Mutating a minibinder against a thermonuclease family protein

The target is a thermonuclease family protein from Alphaproteobacteria.

Target sequence: MRAWALILLLAVAACSGMPRSLSWPVTGVVDGDTLRVRIDTLPGELADVSVRVRGIDTPERGQHANCARERRLAEDALRFTKGALERAKLVEFRNLGWDKYGGRVLADVLLDGRPLSDMLIAAGLARQYFGVGPKPNWCLPGRDEGRA

Starting binder: SDDDDAERDKTGNQILMTAITLRVLRHKYYKYKRRLKATDDGDNKKHYKALIKLVKKLVKIHLKKVIRLNRKALALGDKSAIAAIAYYKRLLAQ

Structure prediction before any mutation:
């Protein structure tokens, strides 16, 4: 009774409360808060999935940037995330969800146990953002990136 | 035992991964449906129709897989798998 009954209850509650870590091969970095991974049970282009780092926003790249400052910071964020992934021995994905509008997987991304989100915020290359309201304005001069 | 606990964890991870893959396939299905409606180009129409057909096939494959995995979980004592099997069987029949 104890072991298997608790497993049944824990399996229901554990899907909501117990952390499970997944490890997908990372195949690219789209921008500072968005990774590309491969799901090995899917063929061809179906295997390619974008994963957005939960709880943050990073500056937009290229033509999606609203100003030159945003474009520069976006390249810094991209380089930071690439470097962090290259140095990491273990890349884990937790708390999987689904981006409401973009069709991306949302996840906590952990590099050797550290949240990538926290690393980016500490570097001034991300701001806290949970998808509610307007995205941070990366073009405003004079504000410290550490003031989230 | 420790062996049973390890097998339950492995099965649970496989169920989670398969369920995530089904959700990815569901989102790709609706994405390709929208793109098919939005394009006037004949080659693009053929491409998205082929992708939709492939997604439907892969959904069936992964539904059968997640049902098998839940039957294994049930055999290992996870009674929550009873409801999951019923749910996925209903999806497979549609």
């Amino acid at each position: 009774m104890r072991a298997w009954a608790l497993i049944l209850l824990l399996a229901v509650a554990a899907c909501s409360g117990m952390p499970r870590s997944l490890s997908w091969p990372v195949t690219g970095v789209v921008d500072g808060d968005t990774l590309r991974v491969r799901i090995d049970t899917l063929p061809g282009e179906l295997a390619d999935v974008s994963v957005r780092v939960r709880g943050i926003d990073t500056p937009e790249r290229g033509q999606h940037a609203n100003c030159a400052r945003e474009r520069r910071l976006a390249e810094d964020a991209l380089r930071f995330t690439k470097g962090a992934l290259e140095r990491a021995k273990l890349v884990e994905f937790r708390n999987l969800g689904w981006d409401k509008y973009g069709g991306r997987v949302l996840a906590d991304v952990l590099l050797d146990g550290r949240p990538l989100s926290d690393m980016l915020i500490a570097a001034g290359l991300a701001r806290q953002y949970f998808g509610v309201g307007p995205k941070p304005n990366w073009c405003l001069p004079g504000r410290d990136e550490g003031r989230a | 035992s420790d062996d049973d606990d390890a097998e339950r964890d492995k099965t649970g991870n496989q169920i989670l991964m398969t369920a995530i893959t089904l959700r990815v396939l569901r989102h790709k299905y609706y994405k390709y449906k929208r793109r098919l409606k939005a394009t006037d180009d004949g080659d693009n129409k053929k491409h998205y129709k082929a992708l939709i057909k492939l997604v439907k096939k892969l959904v069936k494959i992964h539904l059968k897989k997640v049902i098998r995995l839940n039957r294994k979980a049930l055999a290992l004592g996870d009674k929550s798998a009873i409801a999951a099997i019923a749910y996925y069987k209903r999806l497979l029949a549609q």

Every structure and outcome here is a computational prediction, untested by experiment.

Do the binder mutations Leu25→Arg and Asp78→Trp weaken or strengthen its predicted grip? They weaken it greatly, so the starting design remains the current lead. Leu25 rested against target Leu42, and loop residue Asp78 grazed target Ala11. The variant has no reliable placement to inspect, though a charge beside greasy Leu42 is a plausible problem.

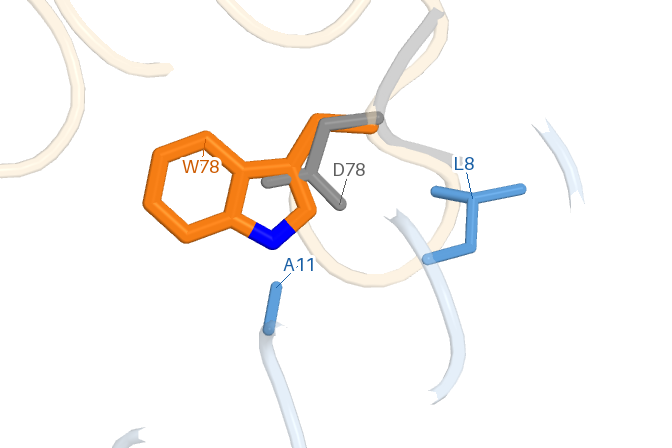
Asp78→Trp near target Leu8 and Ala11, with the old side chain gray, the new one orange and target residues blue. Dashes in these pictures mark polar contacts in a single prediction; the description keeps to bonds found in a majority of the models.

Do Ala19→Gln and Arg26→Asp leave the target more firmly bound in the model? Yes, and both carry forward into the new lead. Neither position had a lasting contact; now Gln19 brushes target Ala11 and Val12, and Asp26 brushes target Met1, Trp4 and Ala5. Such faint contacts hardly explain the gain.

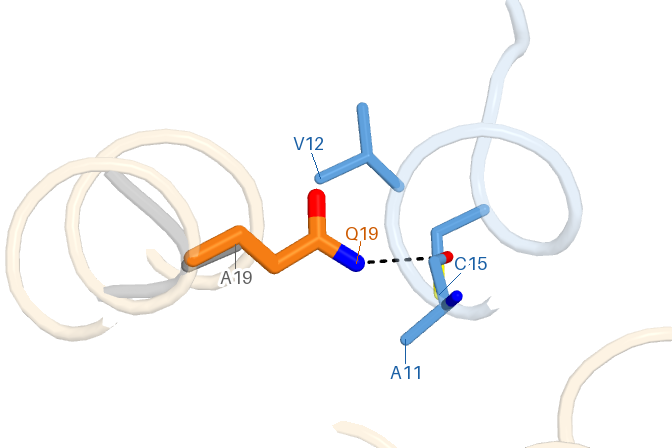
Ala19→Gln with target Ala11, Val12 and Cys15.

Leu25→Met with Val55→Ala: keep or toss? Toss, since predicted binding worsens. Met25 still meets target Leu42, but the shorter Ala55 loses valine's contact with target Leu46. Either change could have loosened the fit against these leucines.

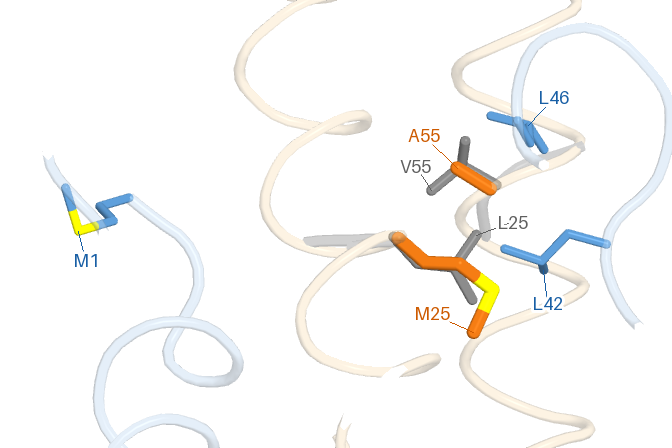
Leu25→Met and Val55→Ala with target Leu42 and Leu46.

Do Asp26→Arg and Leu51→Met affect predicted binding? They don't appear to, and the lead stands. The restored Arg26 lies against target Trp4, which aspartate only skimmed. Met51 keeps leucine's contact with target Glu45 and also reaches target Leu46, without any net benefit for the pair.

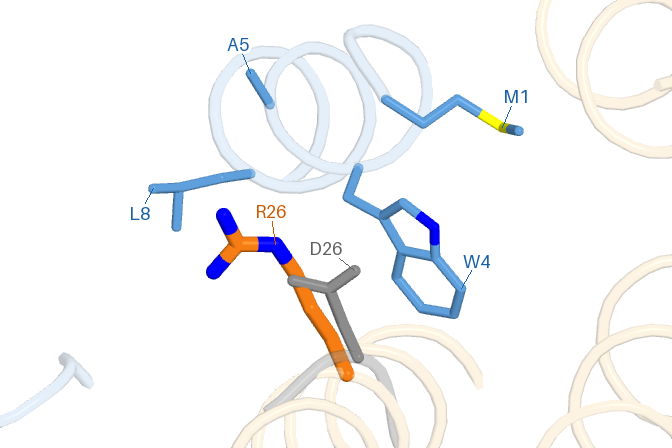
Asp26→Arg with target Met1, Trp4, Ala5 and Leu8.

Is the binder expected to be weaker or stronger with Leu16→Phe and Leu25→Tyr? Much weaker, so both are dropped. Leu16 touched target Arg20, Leu22 and Leu96, whereas Phe16 retains only Leu22. Tyr25 stays on target Leu42, but the binder moves and its Met17 leaves target Trp24. The rigid rings may fit poorly where leucines sat.

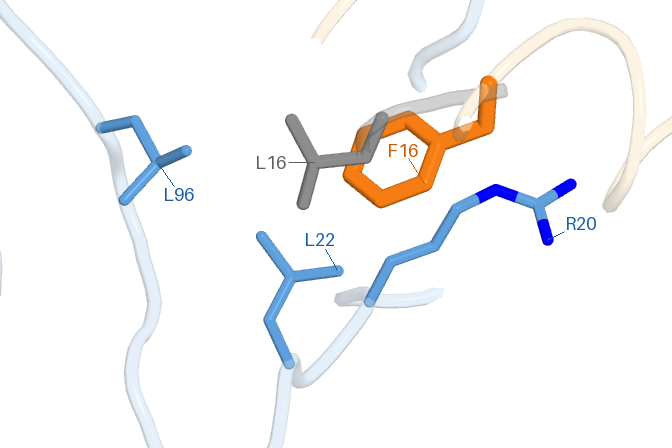
Leu16→Phe with target Arg20, Leu22 and Leu96.

What do Gln19→Glu and Lys28→Arg do to the computed grip? They leave it essentially unchanged, and neither is adopted. Glu19 trades faint contacts with target Ala11 and Val12 for target Leu8. Arg28, like lysine, lies against target Leu46 and hydrogen-bonds to the backbone of target Asp48. It adds a bond to the Leu46 backbone, while binder Tyr32 loses its bond to target Glu45.

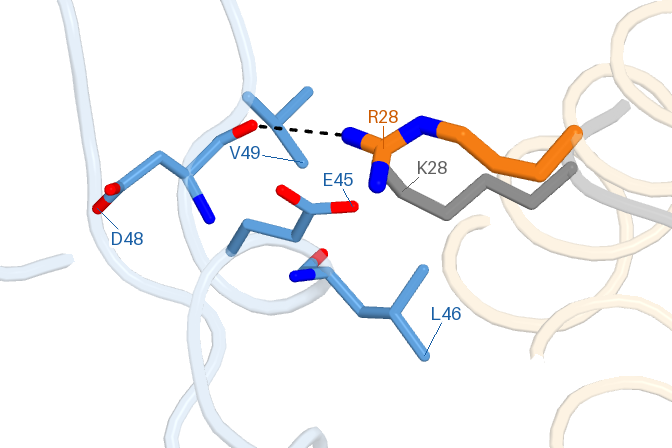
Lys28→Arg with target Glu45, Leu46, Asp48 and Val49.

With Arg23→Trp and Tyr87→Ile, is the target predicted to be held more firmly than by the current lead? No, less firmly, so the lead stays. Arg23 touched target Leu9 and Trp98; tryptophan spreads across target Leu10, Gly97, Trp98 and Val105. Ile87 gives up tyrosine's contact with target Ile7 and its hydrogen bond to the target's Leu8 backbone. The binder also shifts, pulling its Val24 off Trp98.

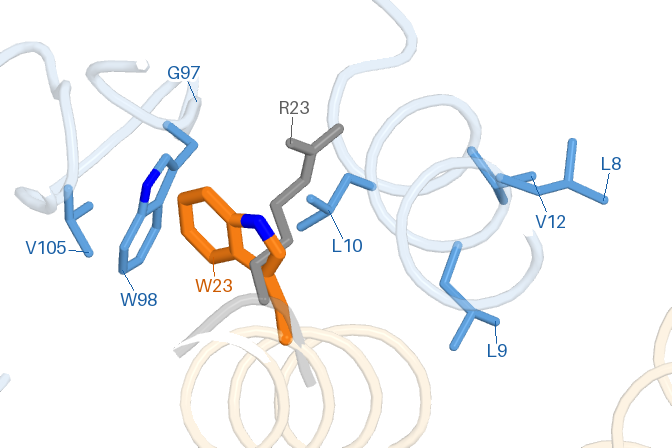
Arg23→Trp with target Leu9, Leu10, Gly97, Trp98 and Val105.

Is Arg23→Trp worth keeping when paired with Leu91→Thr? No, modelled binding falls. Trp23 now meets target Leu8, Leu96, Gly97 and Trp98, while the smaller, polar Thr91 loses leucine's contacts with target Trp4 and Ile7. In both tryptophan variants, binder Leu16 leaves target Leu96, hinting at crowding, although the accompanying mutations could also be responsible.

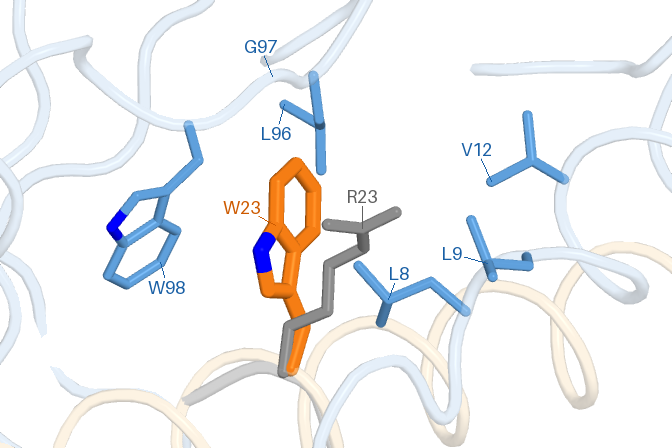
Arg23→Trp with target Leu8, Leu96, Gly97 and Trp98.

Do Arg23→Asn and Leu51→Met make a difference to predicted binding? They seem to: it improves greatly, and both enter the new lead. Asn23 keeps arginine's contact with target Trp98 but releases target Leu9, and Met51 again adds target Leu46 to Glu45. The binder resettles, its Thr21 hydrogen-bonding to target Thr41 and its Val24 reaching target Leu42. A compact residue at 23 may allow this closer fit, but neither mutation was tried alone.

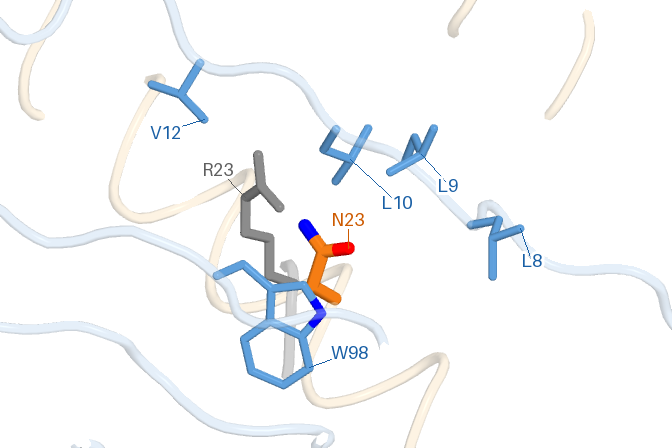
Arg23→Asn with target Leu9 and Trp98.

Weaker or stronger in the model: the binder with Val55→Gln and Val59→Met? Neither, so the lead is retained. Gln55 loses target Leu46, and position 59 switches from target Leu6 to Trp4, which binder Tyr29 and Lys56 vacate. Valine's contact at 55 therefore looks dispensable, at least in this pairing.

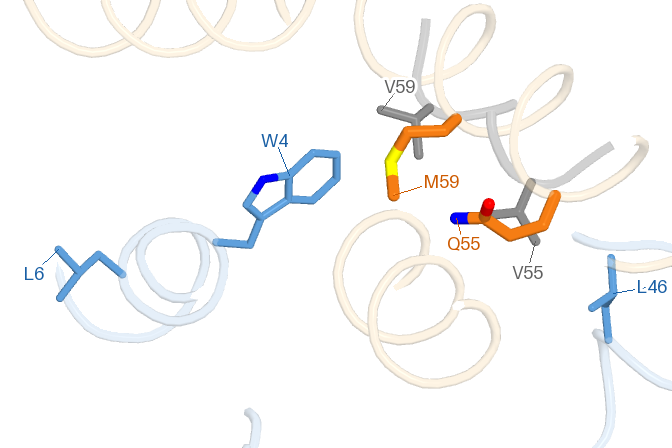
Val55→Gln and Val59→Met with target Trp4, Leu6 and Leu46.

Do Leu25→Ile and Lys33→Met loosen or tighten the predicted hold? They loosen it and are discarded. Ile25 still touches target Leu42, and position 33 has no lasting contact before or after. Binder Tyr29 and Lys56 leave target Trp4, but that cost nothing overall in the previous round. Every replacement of Leu25 so far belongs to a losing pair, suggesting that leucine's shape matters.

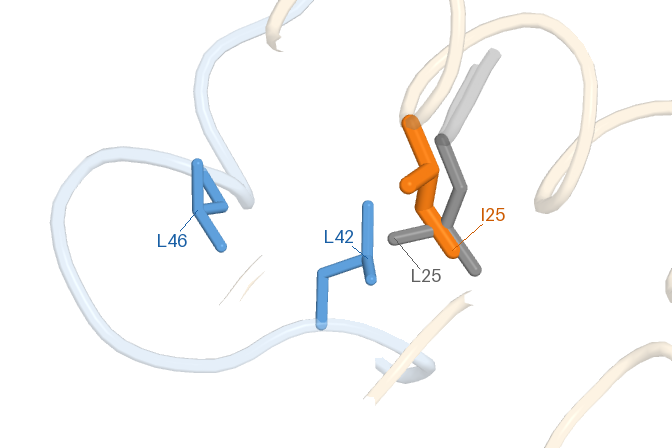
Leu25→Ile with target Leu42 and Leu46.

Would Leu16→Met and Leu91→Ile be expected to secure the target more firmly? No, about as firmly, and the lead holds. The leucines only grazed target Leu96 and Ile7, respectively. Flexible Met16 settles against target Arg20 and Leu96, and Ile91 against Ile7, yet the fuller contact brings no gain.

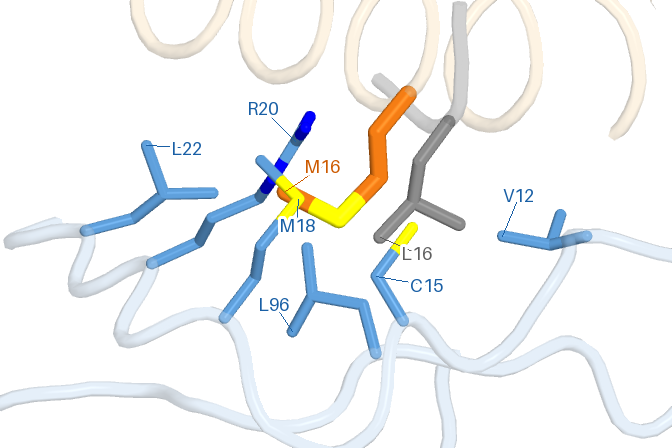
Leu16→Met with target Arg20, Leu22 and Leu96.

Keep or toss Asn13→Val and Lys37→Val? Either would do, as computed binding is unaffected; the lead continues without them. Val13 meets target Arg20, where asparagine had no lasting contact in the current lead. Position 37 stays clear of the target with either side chain.

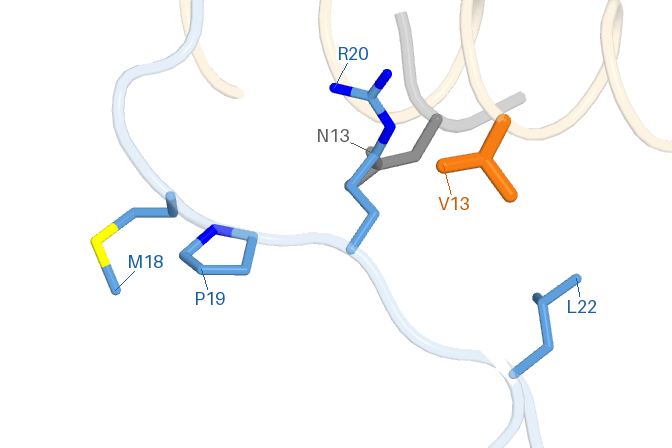
Asn13→Val with target Met18, Pro19, Arg20 and Leu22.

Do Lys56→Arg and Leu91→Val alter predicted binding? Apparently not, and they are set aside. Arg56 leans on target Trp4 as lysine did, plausibly because both offer a long, positively charged side chain to the ring. Val91 loses an already marginal contact with target Ile7.

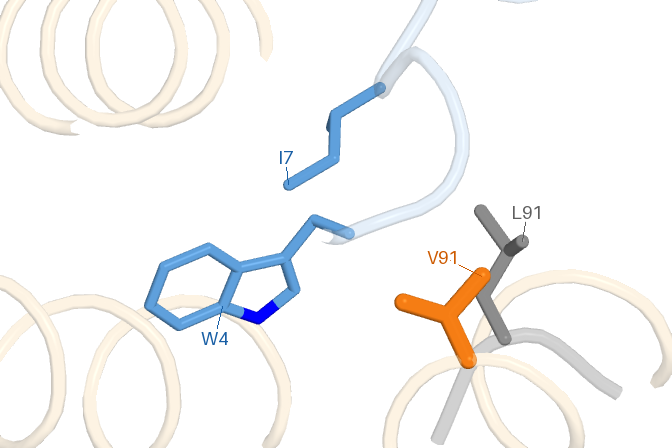
Leu91→Val with target Trp4 and Ile7.

Is the modelled interaction weaker or stronger with Ile20→Gln and Leu58→Val? Far weaker, so neither is kept. Ile20 skimmed target Gly97 and Val105; in the shifted complex, Gln20 lies against target Leu22, Trp24 and Leu96, greasy surroundings that may suit an amide poorly. The shorter Val58 still touches target Pro43. Binder Met17 loses target Trp24, and binder Thr21 loses target Thr41.

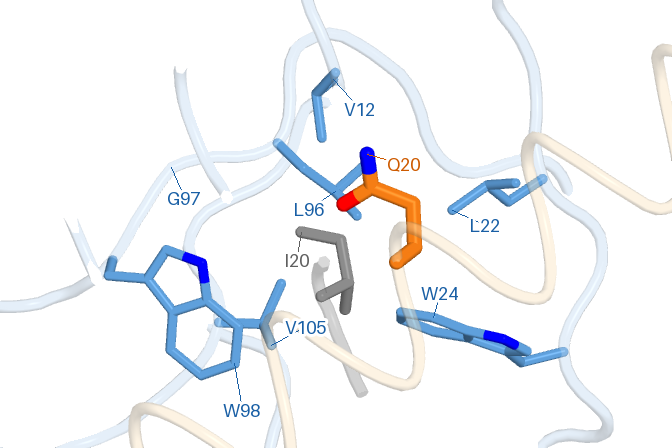
Ile20→Gln with target Leu22, Trp24, Leu96, Gly97 and Val105.

Do Val24→Thr and Tyr30→Asn weaken or strengthen the predicted grip? Neither, and the lead is unchanged. Thr24 exchanges target Leu42, Val49 and Trp98 for Ile39, and Asn30 loses tyrosine's hydrogen bond to the backbone of target Trp4. As the binder shifts, its His62 replaces Thr21 in bonding to target Thr41, which may partly compensate.

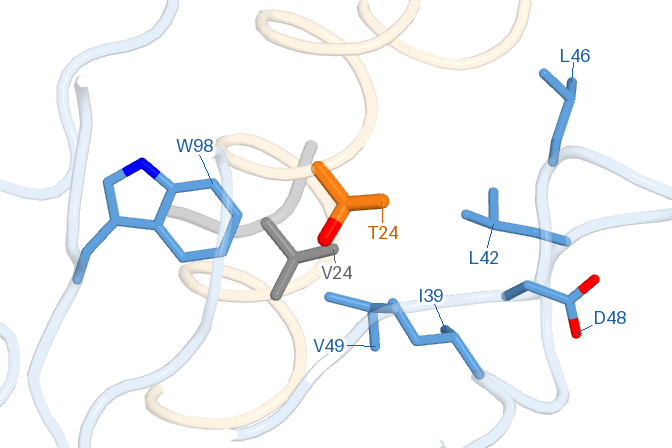
Val24→Thr with target Ile39, Leu42, Val49 and Trp98.

The best design overall carries Ala19→Gln, Arg23→Asn, Arg26→Asp and Leu51→Met. It is predicted to bind far better than the starting binder, with a confidently modelled interface.

Final binder: SDDDDAERDKTGNQILMTQITLNVLDHKYYKYKRRLKATDDGDNKKHYKAMIKLVKKLVKIHLKKVIRLNRKALALGDKSAIAAIAYYKRLLAQ

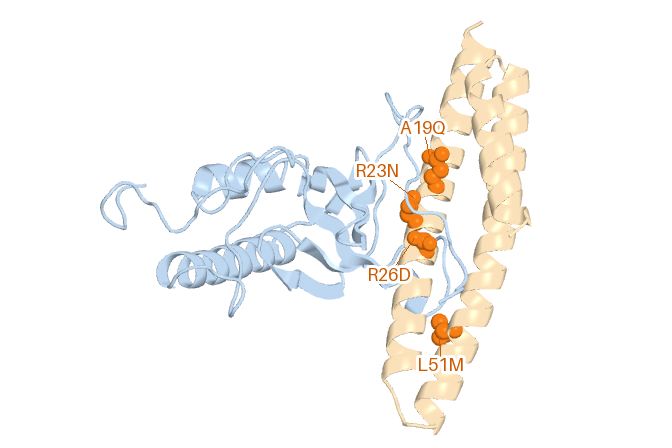
The final complex, with the target pale blue, the binder pale orange and the mutated side chains as orange spheres.

The predictions favor a largely nonpolar face on the binder's first two helices. Binder Met17 covers target Leu22 and Trp24, Val24 and Leu25 meet target Leu42, and Met51, Leu54 and Leu58 line the target's Pro43 to Leu46 stretch. Hydrogen bonds run from binder Thr21 to target Thr41, from Tyr32 and His47 to target Glu45, and from Lys28, where arginine also serves, to the target's Asp48 backbone.

Beside target Trp98, the models favor compact asparagine at binder position 23, together with Met51. They also favor retaining Leu25, Ile20 and Leu58, and avoiding aromatic rings at 16, 23 and 25, though all this evidence comes from paired mutations. Binder positions 13, 37, 55, 56 and 59 look more forgiving, and extra contacts alone are no sign of stronger predicted binding.